The binder covered a patch of gammaproteobacterial heat shock protein 15 where a helix bearing acidic and aliphatic side chains met neighboring strands and loops.

Target sequence: MTDSQCERLRLDQWLWAARFFKTRSISKASINGSKIKVNNKSCKPSKEVQVGDTILVKTKSFTKTIVVTKLSNQRRDANFASTLFKETDDSIENRLREAAIRKAASSTRNNPVKPNKKQRRQMDSFLSTQF

Starting antibody Fv: VH: EVQLQESGPSLVKPSQTLSLTCSVTGDSITSNYWSWIRKFPGNKLEYMGYIDSDGDTTYHPSLKSRISITRDTSKNQYYLQLNSVTTEDTATYYCARYSMNYWGQGTSVTVSS VL: DIVLTQSPATLSVTPGDSVSLSCRASQSIFNFLHWYQQKSHESPRLLIKYTKDSVSGIPSRFSGSGSGTDFTLSINSVETEDFGMYFCQQRFLDPPTFGGGTKLEIK

Computed backbone of the complex, before any changes:
Amino acid sequence: MTDSQCERLRLDQWLWAARFFKTRSISKASINGSKIKVNNKSCKPSKEVQVGDTILVKTKSFTKTIVVTKLSNQRRDANFASTLFKETDDSIENRLREAAIRKAASSTRNNPVKPNKKQRRQMDSFLSTQF
Amino acid sequence: EVQLQESGPSLVKPSQTLSLTCSVTGDSITSNYWSWIRKFPGNKLEYMGYIDSDGDTTYHPSLKSRISITRDTSKNQYYLQLNSVTTEDTATYYCARYSMNYWGQGTSVTVSS
Amino acid sequence: DIVLTQSPATLSVTPGDSVSLSCRASQSIFNFLHWYQQKSHESPRLLIKYTKDSVSGIPSRFSGSGSGTDFTLSINSVETEDFGMYFCQQRFLDPPTFGGGTKLEIK
Repeated sequence: MTDSQCERLRLDQWLWAARFFKTRSISKASINGSKIKVNNKSCKPSKEVQVGDTILVKTKSFTKTIVVTKLSNQRRDANFASTLFKETDDSIENRLREAAIRKAASSTRNNPVKPNKKQRRQMDSFLSTQF
Repeated sequence: EVQLQESGPSLVKPSQTLSLTCSVTGDSITSNYWSWIRKFPGNKLEYMGYIDSDGDTTYHPSLKSRISITRDTSKNQYYLQLNSVTTEDTATYYCARYSMNYWGQGTSVTVSS
Repeated sequence: DIVLTQSPATLSVTPGDSVSLSCRASQSIFNFLHWYQQKSHESPRLLIKYTKDSVSGIPSRFSGSGSGTDFTLSINSVETEDFGMYFCQQRFLDPPTFGGGTKLEIK
């Protein structure tokens, strides 16, 4: 509540508060390394974030697009951090689709053995739902 | 093609638990997020909650004390349980993929003595 | 919760008319508004996502506009198959919420 009254907050601090990065230094390094876009634009660590901003976040583990729903200058637990943003529907679908493609491609490349009935159904189901 | 199909009883007595099943074909239950939505008489829609690809759930705050969404990945199904129902839970219940681009046909549930 | 108010509640038109349906949010939802159509005895169908983005398989006569708190669904030259209920939905804040709907009916 009081944190949402903070009208101006640096991107590097918000990313740290939202627990995307372990320290503010890592957050700053990620922004300078072009791992972060705000509203589809490259940005500087001093960029001020607003509620409603769309942020592309690349880390070692994932790439996600999120919308800022709340500002906070404090880093608390994971439950609190999850209240600061919401991953977009498209981000979730793209991320899960890409994981399924990698799984199917890895299975095809590494093992010429005929897939069993379950694996074939999963592969066919994935292929039939693509654009 | 992704298809969703609801199944379950059409009549439930007050104070009992409403249990519904959504059967999914054309997509894996573990490769997306899956929702339950209901439509009351009078055309009011309510988003009830979802289960994510890891099996974790998020619920509408007004339902949190009596709703449960679960899944069985081996059957490619997910489920709705709504405890302690009243006549105000009478609605058409829909399952839908998270972004709501694919919906089941809906199943009508009446809560009545 | 974010309240969405749709107006009018009922809109009576003749096929070939062009119409606009309004959705107003109780607070800014930026562009996180989606439109659905529900015909009698059918499930809702997604028409427009993110205020104005097209959805595969939806006729081009459907378009969306607006931002912040005021949103419009436009249907250019209504066809007989378009009669039914139209709902807006916000997905900016949890829980997602729907408007009360606009019934599009034949005059």

The helix contributed D89, D90, I92, E93, L96, R97 and A100, while the strands and loops included V51, V67, T69, K86 and T88. Numbering is sequential along each chain, with binder residues marked heavy or light. All structures and binding effects were computed, and none was measured. Each design was built on the running best, and its substitutions were kept only if predicted binding improved.

When F to L at light position 32 and Y to G at light position 50 were introduced into the starting Fv, predicted binding declined sharply. Neither original ring had a steady contact. In a shifted pose, light L32 only grazed target R97 and A100, and light G50 held nothing. Contacts appeared elsewhere, so the interface did not explain the decline.

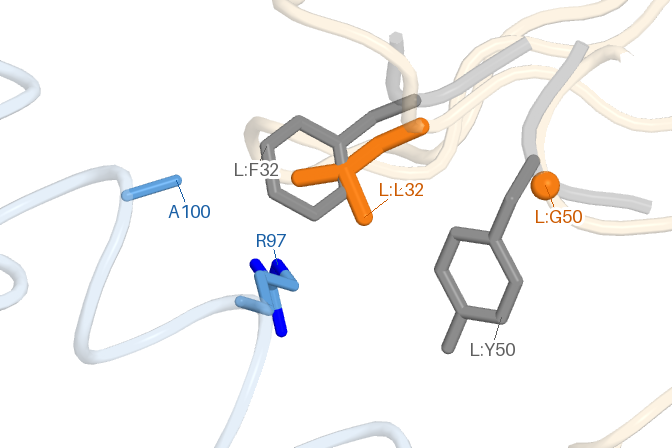
Light F32L and Y50G with target R97 and A100, showing old side chains in gray, new ones in orange and target residues in blue. Here and below, any dashes link polar atoms that lie close in one sampled model; only those that persist from model to model count as bonds in the text.

The variant with Y to L at heavy position 33 and Y to W at light position 50 had greatly decreased predicted affinity. Neither tyrosine had engaged the target steadily, and the variant could not be placed reliably, leaving the cause unclear.

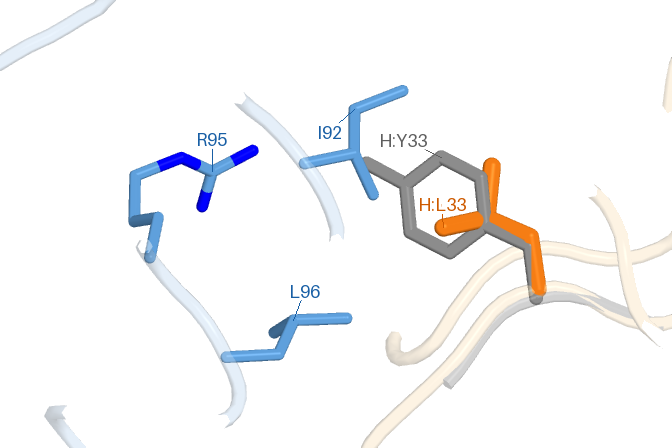
Heavy Y33L, overlaid on the earlier pose, with target I92, R95 and L96.

With P to G at light position 96 introduced, modeled affinity rose, and this design became the running best. Neither residue made a steady target contact, but the pose shifted. Replacing rigid proline with flexible glycine may have let the third light loop settle differently.

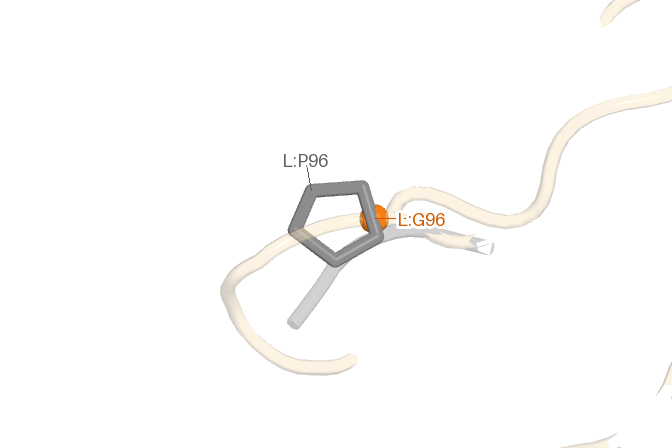
Light P96G, with no target residue close enough to draw.

When R to H at heavy position 97 and K to H at light position 49 entered the running best, predicted binding declined steeply. Heavy R97 had formed a salt bridge with target E93, and the framework residue light K49 another with target D90. No reliable pose emerged. Histidine, shorter and mostly neutral, was probably a poor partner for these acids.

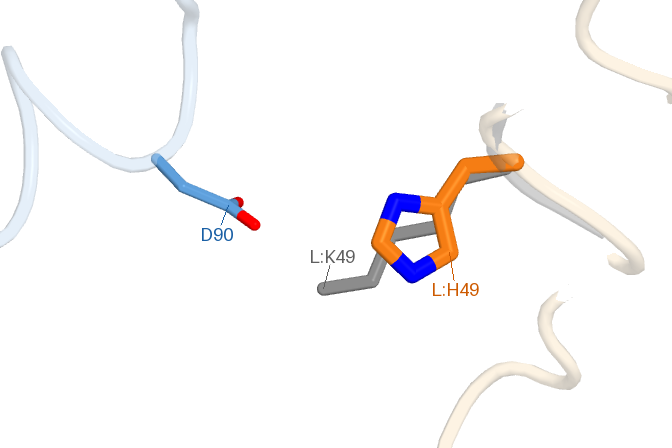
Light K49H, overlaid on the earlier pose, with target D90.

The variant carrying N to K at heavy position 32 and F to W at light position 30 had much lower computed affinity. Heavy N32 had hydrogen-bonded to target E93, and light F30 had rested against target V51 and G52. Either larger side chain might have crowded its site, but the pose was too uncertain to tell.

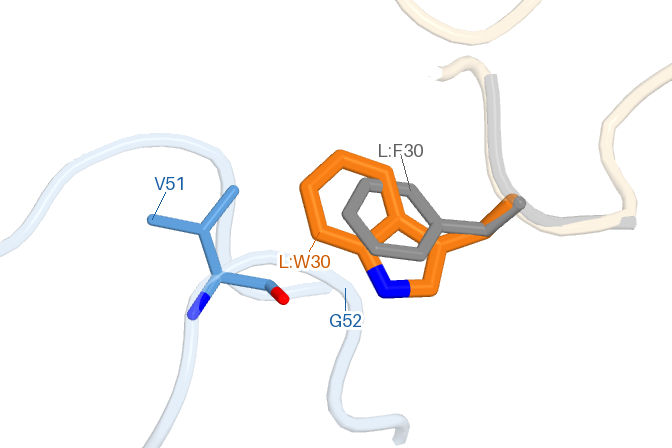
Light F30W, overlaid on the earlier pose, with target V51 and G52.

With Y to P at light position 50, expected affinity fell sharply. In the running best, this tyrosine lay against target D90 and hydrogen-bonded to the backbone of D89 and D90. Proline, which cannot donate a hydrogen bond, made no steady contact, and the binder adopted a different pose.

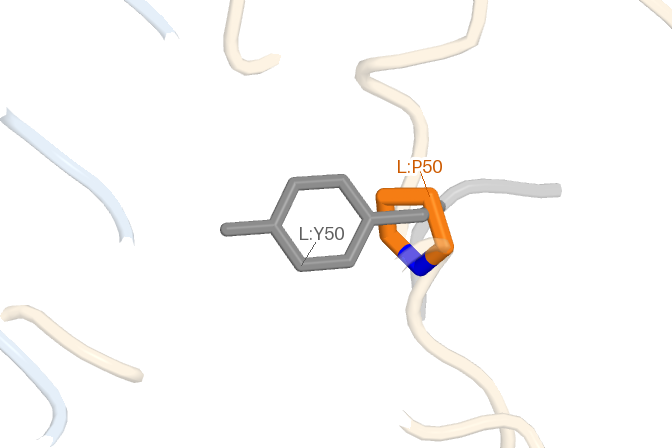
Light Y50P, with no target residue within drawing range.

When Y to L at light position 50 was introduced, predicted binding declined. Leucine also lost the tyrosine's contacts and changed the pose, suggesting that hydrophobic bulk could not replace a hydroxyl-bearing ring at the start of the target helix.

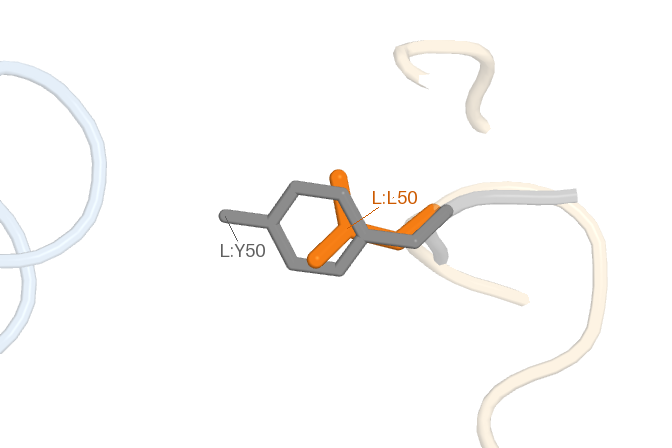
Light Y50L, with no target residue near enough to show.

The variant combining F to D at light position 30 and D to N at light position 94 had far lower modeled affinity. Light F30's packing against target V51 and G52 gave way to a glancing contact with A100 in a different pose. Light N94 lost the aspartate's packing and salt bridge with target K86. Either the missing ring or the altered charges could have been responsible.

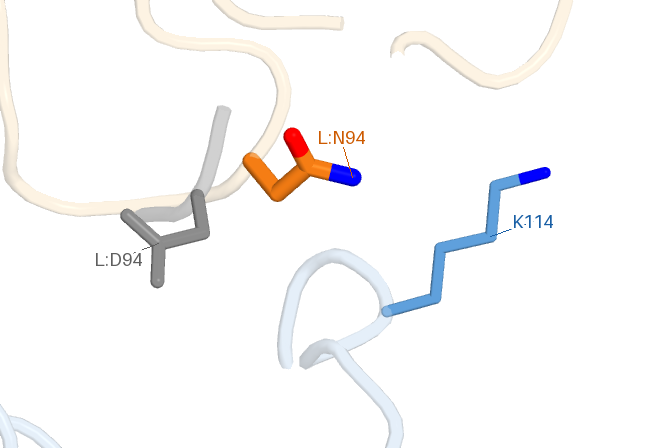
Light D94N with target K114, the old binder overlaid on the new pose.

With S to V at heavy position 31 and F to Y at light position 30, predicted affinity fell steeply. Heavy V31 brushed target L96 and A100, as serine had. Light Y30 kept the packing against target V51 and G52 and added a hydrogen bond to the V51 backbone. These contacts did not account for the loss.

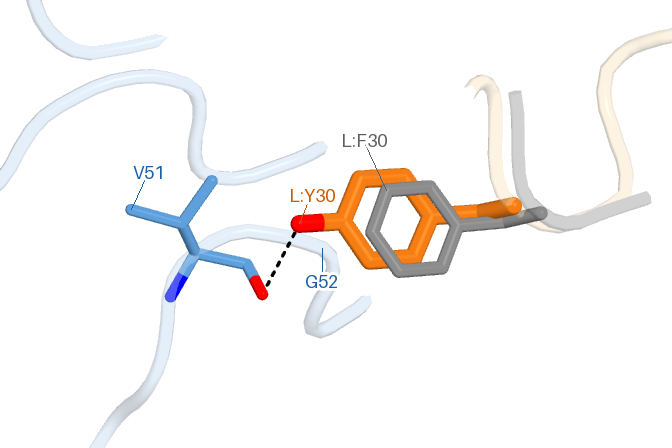
Light F30Y with target V51 and G52.

When D to N at heavy position 54 and R to Q at light position 91 were introduced, computed binding declined greatly. Heavy position 54 had no steady contact before or after. Light R91 had made a salt bridge to target D89 and a backbone hydrogen bond to K86. Both disappeared as the pose shifted, along with heavy Y98's packing against target I92. Losing the positive charge was a plausible cause, though it was not tested alone.

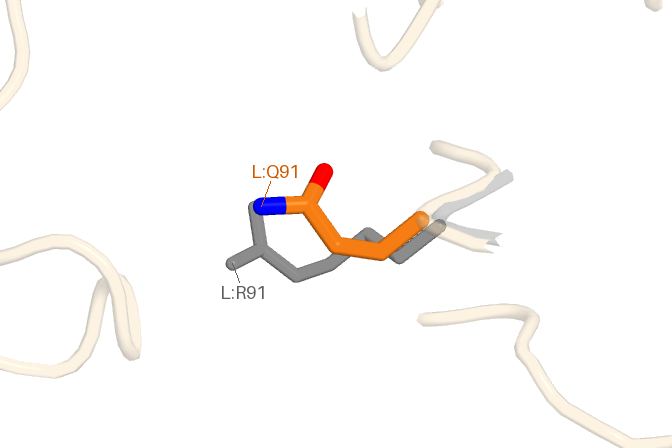
Light R91Q, with no target residue close enough to draw.

The variant with S to N at heavy position 53 and L to E at light position 93 had increased predicted affinity and became the running best. Heavy N53 packed against target L96 as serine had, while light E93 gave up leucine's contact with target T69. The pose shifted, bringing light F30 onto target T69 and giving target E93 packing from heavy N32 and a backbone hydrogen bond from heavy S99. These gains may have outweighed contacts lost at target G52, K86 and I92.

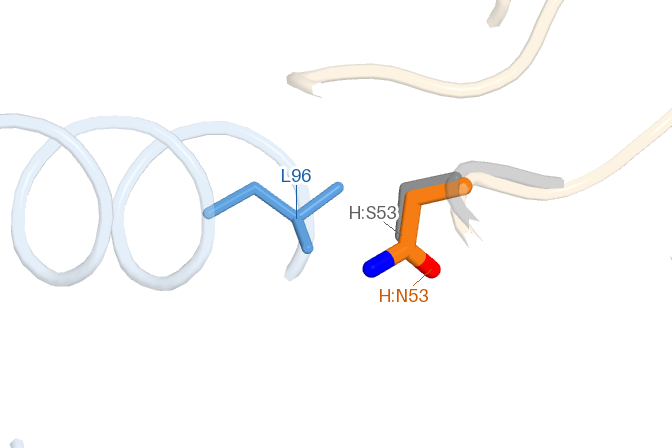
Heavy S53N with target L96, the old binder overlaid on the new pose.

With N to W at heavy position 53 and R to F at light position 91, modeled affinity fell sharply, and no dependable pose remained. Phenylalanine could not replace light R91's salt bridge to target D89, and tryptophan may have been too large where heavy N53 had met target L96.

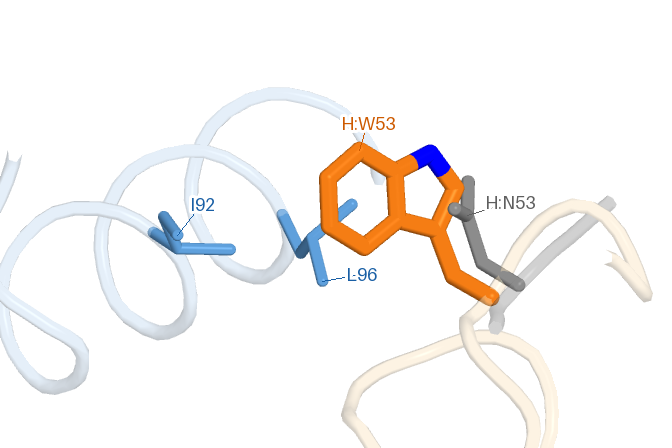
Heavy N53W, overlaid on the earlier pose, with target I92 and L96.

When S to A at heavy position 99 and N to Y at heavy position 101 were introduced, predicted binding improved, giving a new running best. Heavy A99 kept the backbone hydrogen bond to target E93 and traded serine's side-chain bond for packing. Heavy Y101 lay against target D90 and hydrogen-bonded to it, where asparagine had made no steady contact. Tyrosine's longer reach plausibly helped, although the substitutions were not separated.

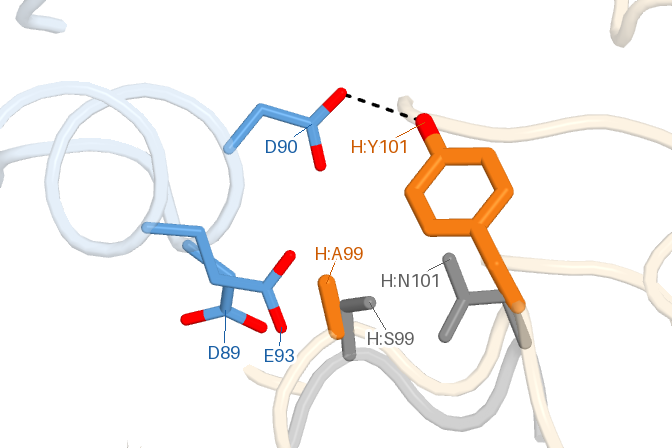
Heavy S99A and N101Y with target D89, D90 and E93.

The variant bearing A to Q at heavy position 99 and F to W at light position 92 had greatly decreased computed affinity. Heavy Q99 reached the backbone of target D89 but lost alanine's backbone bond to E93. Light W92 packed against target T69 and K86 without phenylalanine's backbone bond to K86. The added bulk may have driven the shift in pose, which also cost light Y50 its bond to target D90.

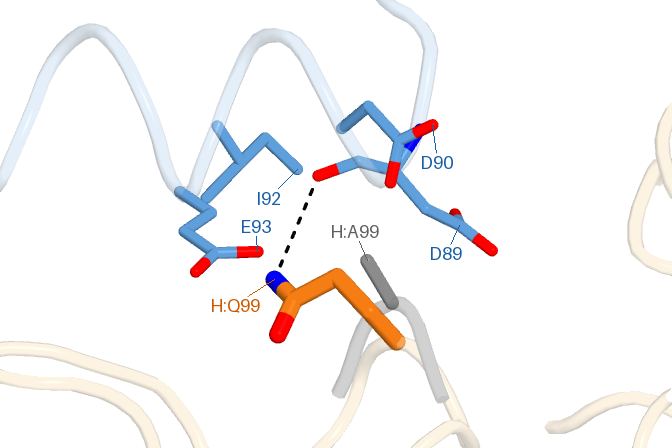
Heavy A99Q with target D89, D90, I92 and E93.

With E to L at light position 93 and G to P at light position 96, both restoring starting residues, predicted affinity fell steeply. Light L93 regained target T69, light P96 grazed target K86, and earlier contacts with target G52, K86 and I92 returned. However, the shifted pose broke the hydrogen bonds from heavy A99 to target E93 and heavy Y101 to target D90, suggesting that the grip on these acids mattered more.

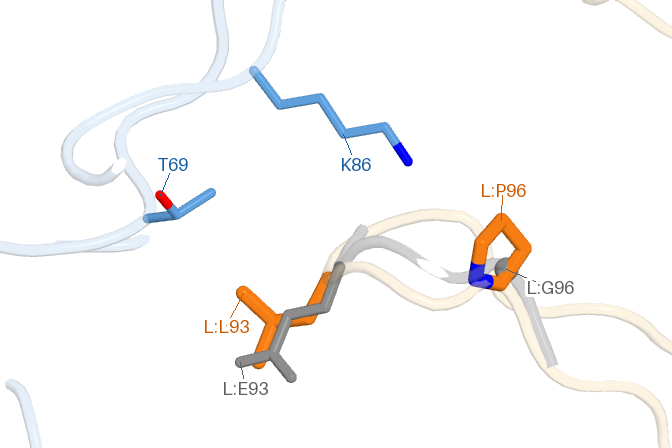
Light E93L and G96P with target T69 and K86.

When Y to F at heavy position 98 and A to L at heavy position 99 were introduced, modeled binding declined. Heavy F98 added packing against target I92, and heavy L99 spread across target D89, D90 and E93. Yet alanine's backbone bond to target E93 was gone, and heavy Y101 lost hold of target D90. Extra nonpolar contact apparently compensated poorly on this acidic surface.

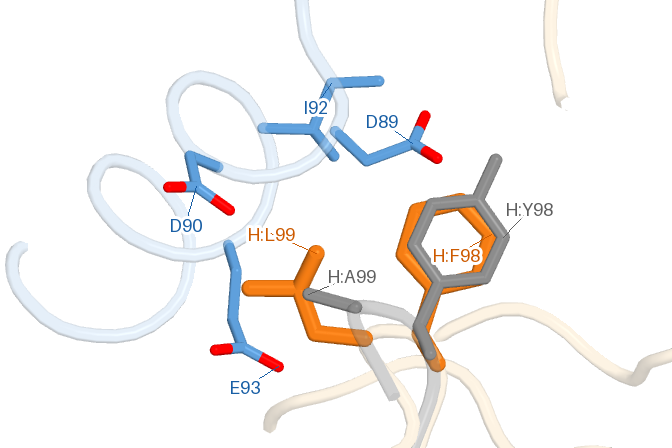
Heavy Y98F and A99L with target D89, D90, I92 and E93.

The variant with F to Y at light position 32 and Y to N at light position 50 had decreased predicted affinity. Light Y32 kept phenylalanine's contact with target V67 but lost K86 and T88. Light N50 only skimmed target D90, probably too short to reproduce tyrosine's bonds to the helix backbone. In the shifted pose, new hydrogen bonds to target R95 and K86 seemed insufficient to compensate.

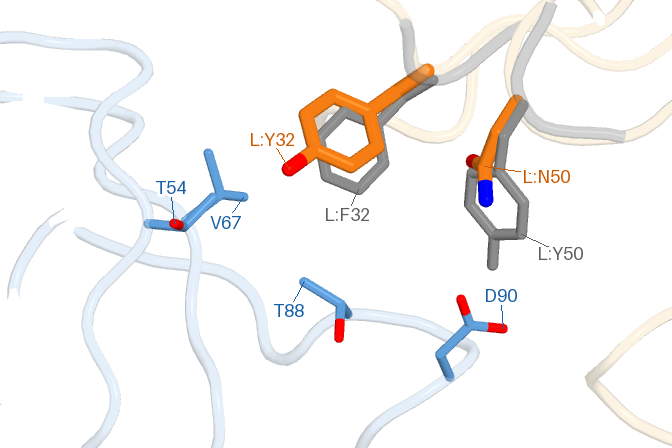
Light F32Y and Y50N with target T54, V67, T88 and D90.

The best design overall carried heavy N53, A99 and Y101 with light E93 and G96. Its interface was modeled confidently, and its predicted binding was far better than that of the starting Fv.

Final sequence: VH: EVQLQESGPSLVKPSQTLSLTCSVTGDSITSNYWSWIRKFPGNKLEYMGYIDNDGDTTYHPSLKSRISITRDTSKNQYYLQLNSVTTEDTATYYCARYAMYYWGQGTSVTVSS VL: DIVLTQSPATLSVTPGDSVSLSCRASQSIFNFLHWYQQKSHESPRLLIKYTKDSVSGIPSRFSGSGSGTDFTLSINSVETEDFGMYFCQQRFEDPGTFGGGTKLEIK

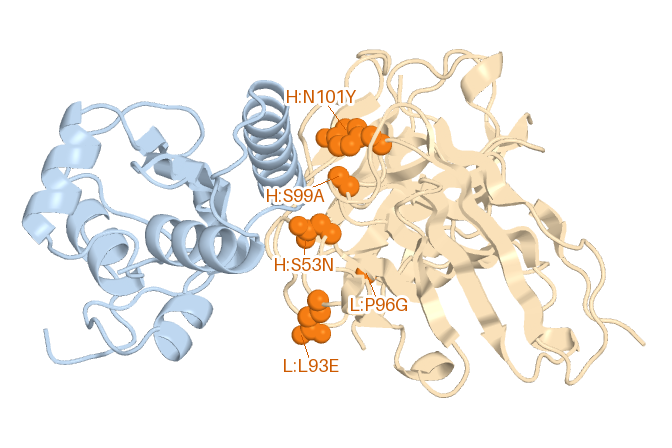
The final complex, with the target in pale blue, the binder in pale orange and side chains that differ from the start as orange spheres.

The predictions favored a binder that gripped the acids of the target helix. Long, positive side chains supplied the salt bridges: heavy R97 to target E93, light K49 to target D90 and light R91 to target D89. Tyrosines at light 50 and heavy 101 added packing and hydrogen bonds around target D90, while a small residue at heavy 99 preserved the backbone bond to target E93. Phenylalanines at light 30, 32 and 92 covered the strands and loops, heavy Y33 and N53 met the helix's aliphatic residues, and glycine was preferred to proline at light 96 despite making no steady contact.

The predictions disfavored replacing light Y50. Designs that neutralized the salt bridges, enlarged heavy 99 or altered the light-chain phenylalanines also fared worse, although that evidence came only from paired substitutions. Added packing was not favored when it came at the expense of hydrogen bonds to target D90 and E93.